Designing a minibinder for a DUF3221 protein

The target is a DUF3221 domain-containing protein from Eubacteriales. The site lies mostly on its strands and neighboring loops, where nonpolar and charged side chains mingle.

Target sequence: MDYIIEHEPSITGIVEKVEENFIMIYINTEGYPNGASCKVSLDVENDDSYTDVSVGDEVVVYYNGEIAESAPLQINTVYGITLKTPANRDIE

Starting binder, 85 residues: SEEEKEERIIRTIDGYGDLLLLKKKEIEEAKNEGKKEEEEELIKEFIAILAGLQRRVKRAMEESESEEFKEILRQRLADILAELQ

Here is the predicted structure of the unmutated complex.
Amino acid sequence: MDYIIEHEPSITGIVEKVEENFIMIYINTEGYPNGASCKVSLDVENDDSYTDVSVGDEVVVYYNGEIAESAPLQINTVYGITLKTPANRDIE
Amino acid sequence: SEEEKEERIIRTIDGYGDLLLLKKKEIEEAKNEGKKEEEEELIKEFIAILAGLQRRVKRAMEESESEEFKEILRQRLADILAELQ
Repeated sequence: MDYIIEHEPSITGIVEKVEENFIMIYINTEGYPNGASCKVSLDVENDDSYTDVSVGDEVVVYYNGEIAESAPLQINTVYGITLKTPANRDIE
Repeated sequence: SEEEKEERIIRTIDGYGDLLLLKKKEIEEAKNEGKKEEEEELIKEFIAILAGLQRRVKRAMEESESEEFKEILRQRLADILAELQ
């Protein structure tokens, strides 16, 4: 867990869609000044390294450093997903 | 640096704004094509992303010690909401 955060490349995005085997995130960082949708594959048999995510969350995706340059972009090897801006589930 | 942090926050907030505009277009397209179930799903996504924007702005204002930056955040949120009209 801590090894992944300290040593693996990461990218930040806004969750735009959640599916069973992937999520879609919107990337609007220095490398993508006009923004880009990215399909992030999930390993459904190994979800211990993933947090639950919802549409509208800001997340950090830790991956192998390879983004397939398709439309949408694809990250096919994901090591972990963390919440950068946690979902506010405790509405008062 | 603090300025770099503020710049990244603004980019994230603008990212929410861009995504909301894209969703608005998709909703209009689904409505015009009579795709009721798609339209309803897109509306739910739009509302969730909008809530995400508001939460992100609130968090950024809570973290900032700069009243000037807080006003920038308020203005940027207001501009995004106005554009969604």

At the outset, the binder's first helix lies against target Ile14, Glu16, Tyr26 and Asn28, while its second meets target Val55, Glu58, Thr85 and Asn88. Every complex described here is a model, and every binding outcome is a prediction drawn from such models, not a measurement. Each step applies its swaps to the incumbent, the best design so far, and is judged against it.

Q: What does Y16I, in the first helix, do?

A: Computed binding goes down sharply. Binder Tyr16 rests on target Ile14 and hydrogen bonds to the backbone of target Gly56, whereas the variant cannot be placed reliably. Isoleucine is shorter and has no hydroxyl, so it probably cannot serve both roles. The starting design stays.

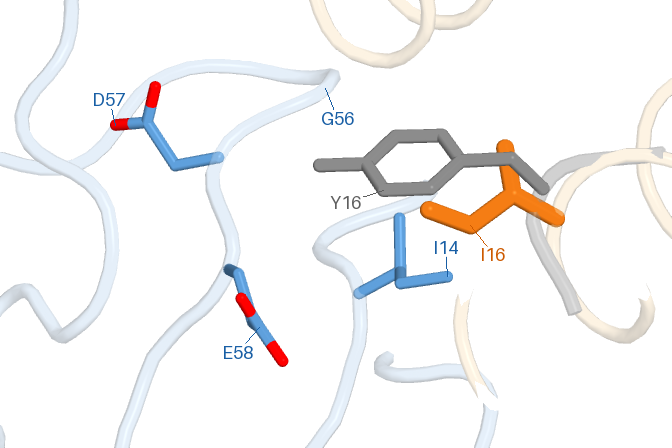
Y16I overlaid on the earlier pose, with the old side chain gray, the new one orange, and target Ile14, Gly56 and Glu58 blue. Only one of the repeated predictions is pictured each time, with dashes for its possible hydrogen bonds; the text follows the consensus of the predictions, so the two can differ.

Q: How does D18G in the first helix fare with E45L in the second?

A: The predicted effect is negative, and both are dropped. Binder Asp18 leans on target Tyr26, and binder Glu45 grazes target Glu16, Lys17 and Val55. The variant's placement is uncertain. Glycine removes a side chain and may loosen the helix, but either swap could be responsible.

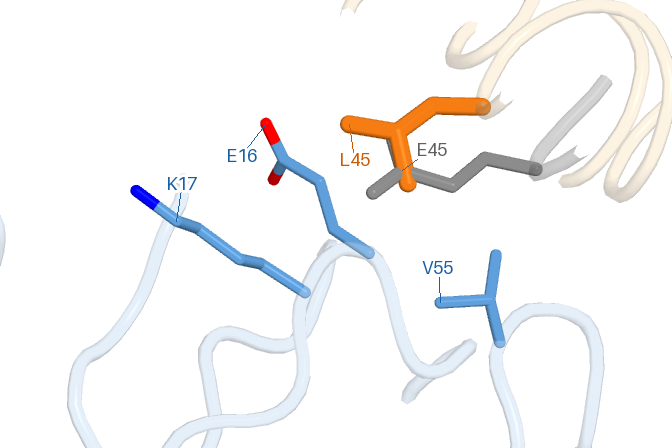
E45L beside target Glu16, Lys17 and Val55.

Q: What follows from R55N, in the second helix?

A: It is expected to enhance affinity greatly. Binder Arg55 lay against target Asn88; Asn55 instead hydrogen bonds to the backbone of target Pro86, and binder Arg59 gains a hydrogen bond to target Thr85. A short amide seems well suited to this loop's backbone. This design becomes the incumbent.

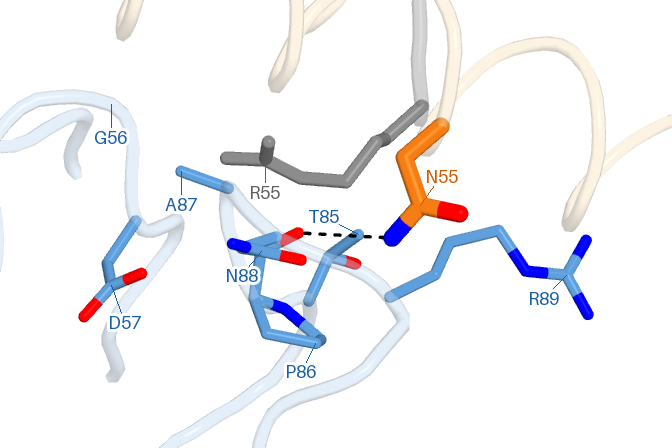
R55N with target Thr85, Pro86, Ala87 and Asn88.

Q: What if the first helix takes R11S and D18V?

A: Computed binding holds about level, so the incumbent stays. Binder Ser11 loses arginine's contact with target Thr29 but keeps the hydrogen bond to target Asn28, which uses the binder's backbone. Binder Val18 still touches target Tyr26 without aspartate's hydrogen bond, suggesting that bond is dispensable.

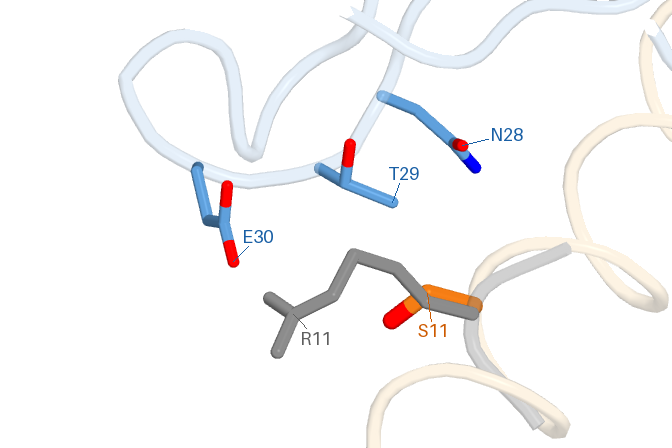
R11S near target Asn28, Thr29 and Glu30.

Q: What happens with G15Y, in the first helix?

A: The predicted effect is strongly negative. Binder Gly15 sits just within reach of target Ile14, Tyr26 and Asn28, and with tyrosine no dependable arrangement emerges. A rigid ring probably finds too little room there. Glycine stays.

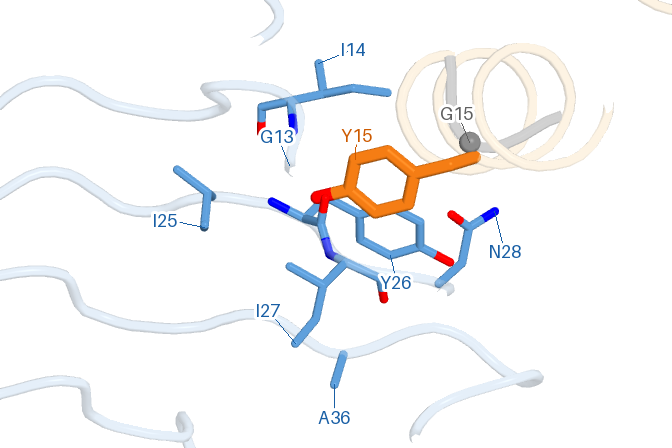
G15Y overlaid on the earlier pose, among target Ile14, Tyr26 and Asn28.

Q: And G15R, together with A48S in the second helix?

A: This pair is expected to reduce affinity and is discarded. Binder Arg15 reaches target Tyr26, Asn28 and Asn34 and hydrogen bonds to the Pro33 backbone, while binder Ser48 keeps alanine's contact with target Val55. However, binder Arg11 lets go of target Asn28 and Thr29, and binder Thr12 moves its hydrogen bond from target Glu58 to Asn28. The added bulk may displace more useful contacts.

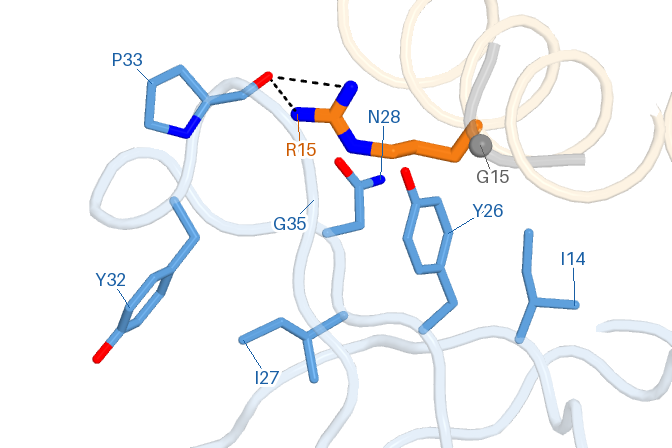
G15R with target Tyr26, Asn28 and Pro33.

Q: How about G15S, with K58E in the second helix?

A: The predicted effect is roughly neutral, and neither is kept. Binder Ser15 settles against target Asn28, and binder Glu58 forms a salt bridge with target Arg89, which lysine only brushed. Losses may offset these gains: binder Arg11 leaves target Asn28 and Thr29, and binder Asp18 loses its hydrogen bond to target Tyr26.

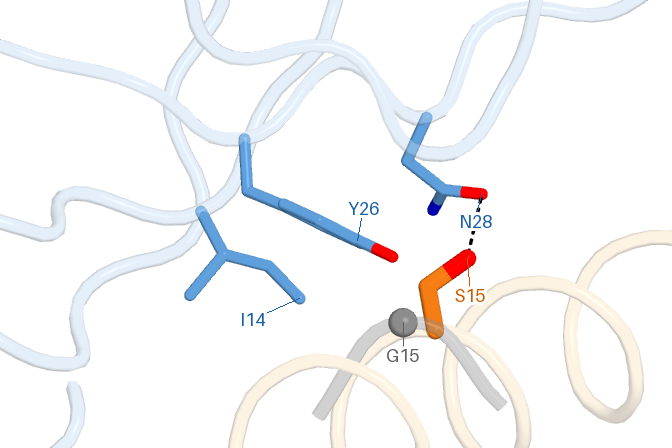
G15S beside target Ile14, Tyr26 and Asn28.

Q: What do A51R and K58D do in the second helix?

A: Computed binding goes up, and both join the incumbent. Binder Arg51 only skims target Ala87, as alanine did, and binder Asp58 has no lasting target contact, so the contacts do not explain the gain. Removing a positive charge near target Arg89 might help, though the step containing K58E brought no net benefit.

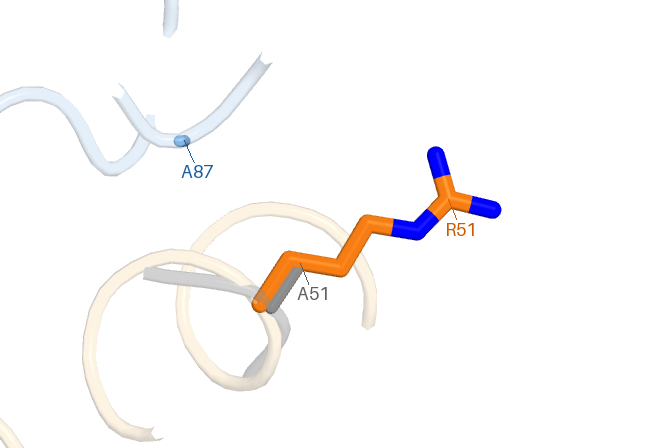
A51R next to target Ala87.

Q: Where do R8Q and L19M, both in the first helix, lead?

A: Expected affinity is about unchanged, so the incumbent stands. Binder Gln8 hydrogen bonds to the backbone of target Asn28 and Glu30, where arginine had no steady partner, and binder Asn55 gains a hydrogen bond to target Arg89. Binder Met19 covers target Ile14, Glu16 and Tyr26 as leucine did. Extra hydrogen bonds may earn little when they replace bonds to water.

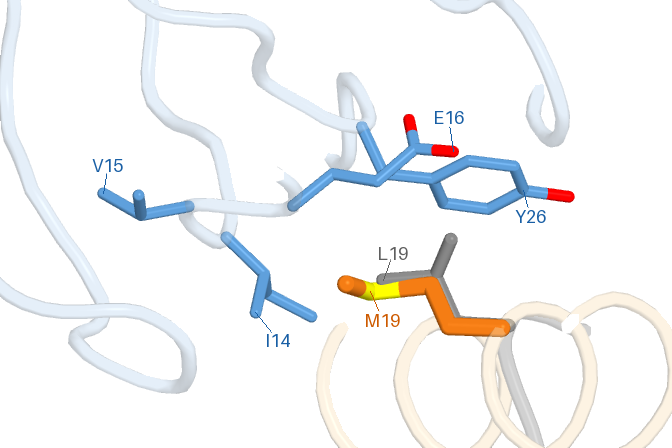
L19M against target Ile14, Glu16 and Tyr26.

Q: What comes of pairing Y16V with E45Y, one in each helix?

A: Computed binding goes down steeply, and both are rejected. Binder Val16 keeps target Ile14 but loses the bond to Gly56, while binder Tyr45 touches target Lys17 as well as Val55. The binder shifts: its Leu22 meets target Tyr26 and its Lys23 pairs with target Glu16, but its hydrogen bonds to target Pro86 and Tyr26 vanish. Given Y16I, losing binder Tyr16 is a likely cause.

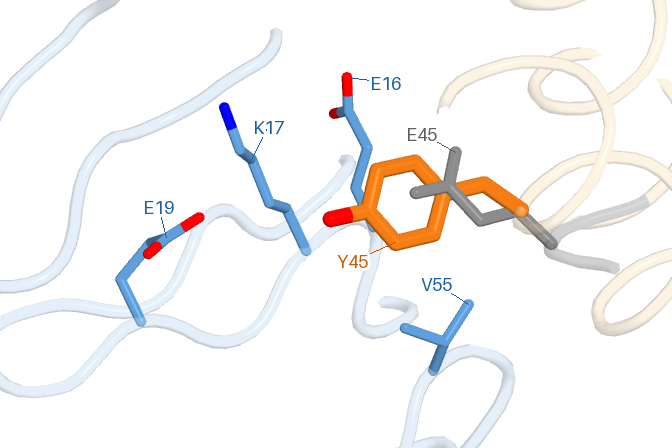
E45Y near target Lys17 and Val55.

Q: What about R11Y in the first helix and R59Y in the second?

A: The predicted effect is negative, so both arginines stay. Binder Tyr11 spreads over target Asn28, Thr29 and Glu30, adding hydrogen bonds to the Thr29 backbone and Asn34. Binder Tyr59, however, has no steady contact, whereas arginine bonded to target Thr85 and the Lys84 backbone. That loss may outweigh the gains, though the swaps are not separated.

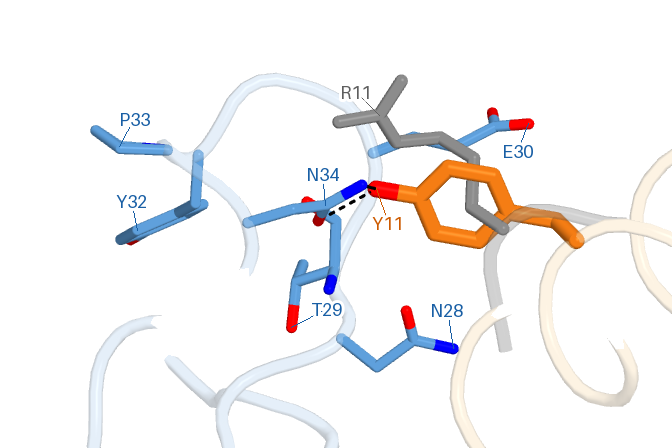
R11Y with target Asn28, Thr29, Glu30 and Asn34.

Q: What does R11H do by itself?

A: It is expected to reduce affinity and is not kept. Binder Arg11 bonds through its own backbone to target Asn28 and touches Thr29. Histidine instead lies against target Asn28 and bonds to that residue's backbone. Serine also gave up target Thr29 without evident cost, so a ring may simply fit this position less well.

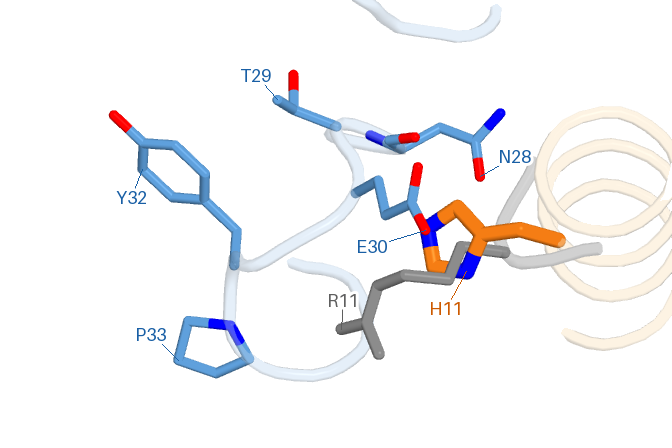
R11H beside target Asn28, Thr29 and Glu30.

Q: How does L19N, in the first helix, turn out?

A: Predicted affinity falls a long way. Binder Leu19 covers target Ile14, Glu16 and Tyr26, and the variant has no trustworthy placement. Since methionine was tolerated, this patch appears to need a sizable nonpolar side chain, which a small polar amide cannot replace. Leucine remains.

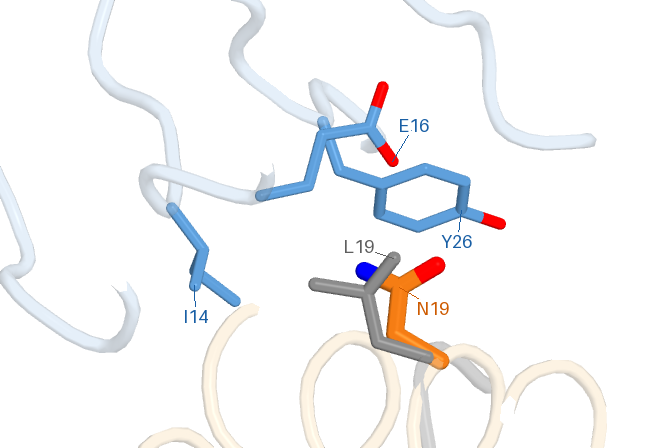
L19N overlaid on the earlier pose, with target Ile14, Glu16 and Tyr26.

Q: What results from L22F in the first helix and R56K in the second?

A: The predicted effect is positive, and both are carried forward. Binder Phe22 reaches target Tyr26, where leucine had no steady contact. Binder Lys56 preserves arginine's salt bridge to target Glu58 and contact with Thr85, and now also presses against Glu58, despite sitting near the like-charged target Lys84. Binder Thr12 and Arg59 gain contacts with target Ile14 and Pro86, respectively. Aromatic packing plausibly helps, but the credit belongs to the pair.

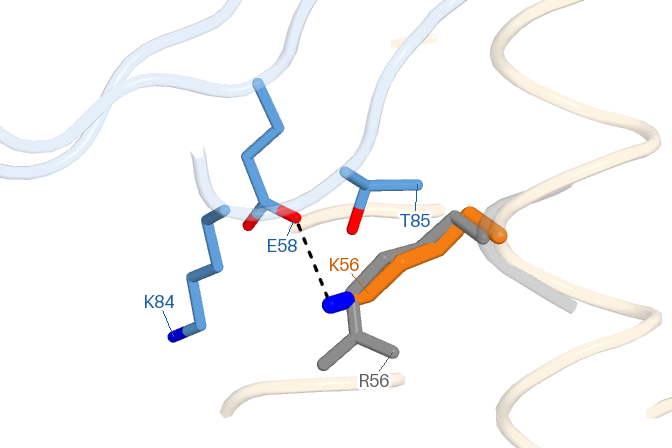
R56K among target Glu58, Lys84 and Thr85.

Q: What does reversing a second-helix charge with R51E do?

A: Computed binding hardly moves, and the incumbent is retained. Either side chain merely brushes target Ala87, suggesting that charge at binder position 51 matters little.

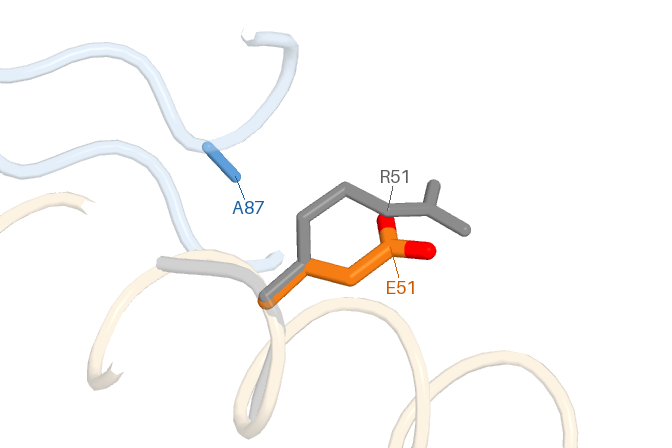
R51E next to target Ala87.

Q: What is the effect of N55D, in the second helix?

A: It is expected to reduce affinity greatly, so asparagine stays. Binder Asn55 hydrogen bonds to the backbone of target Pro86 and Ala87, while aspartate holds no stable contact, probably because it cannot donate a hydrogen bond to a backbone carbonyl. Binder Thr12 and Lys56 also lose their packing with target Ile14 and Thr85, although binder Glu45 gains a salt bridge to target Lys17.

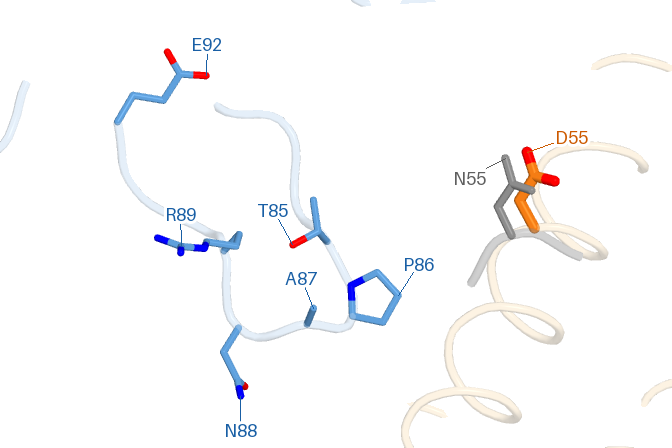
N55D with target Thr85, Pro86, Ala87 and Arg89.

The best design overall carries L22F, A51R, R55N, R56K and K58D. Its predicted binding is far better than the starting design's, and its interface is modeled with confidence.

Final sequence: SEEEKEERIIRTIDGYGDLLLFKKKEIEEAKNEGKKEEEEELIKEFIAILRGLQNKVDRAMEESESEEFKEILRQRLADILAELQ

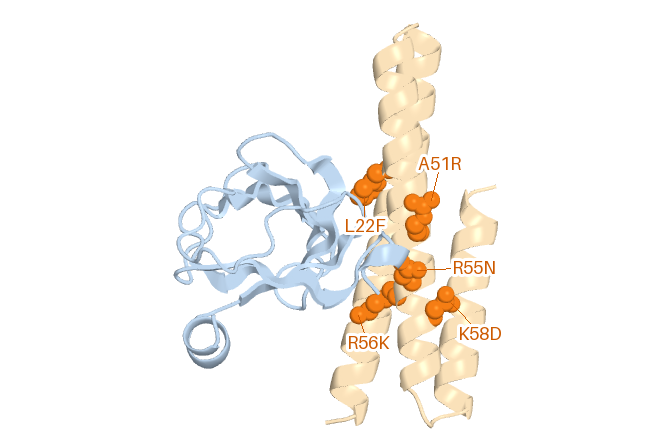
The final complex, with the target pale blue, the binder pale orange, and side chains that differ from the start as orange spheres.

On the binder's first helix, the predictions favor Tyr16 to span target Ile14 and the Gly56 backbone, leucine or methionine at 19 to cover target Ile14 and Tyr26, and a very small residue at 15. Binder Arg11, Thr12 and Asp18 add hydrogen bonds to target Asn28, Glu58 and Tyr26, respectively.

On the second helix, they favor Asn55, a short neutral donor for the backbone of target Pro86 and Ala87. A positive side chain at binder position 56 pairs with target Glu58, and lysine there is favored together with binder Phe22 against target Tyr26. Binder Arg59 rests on target Pro86, while binder Glu45, Ala48 and Ile49 surround target Val55.

The predictions argue against bulk at binder position 15, branched aliphatic residues at 16, a small polar residue at 19, aspartate at 55 and, less certainly, rings at 11 or 59. They favor preserving these central interactions over simply adding contacts.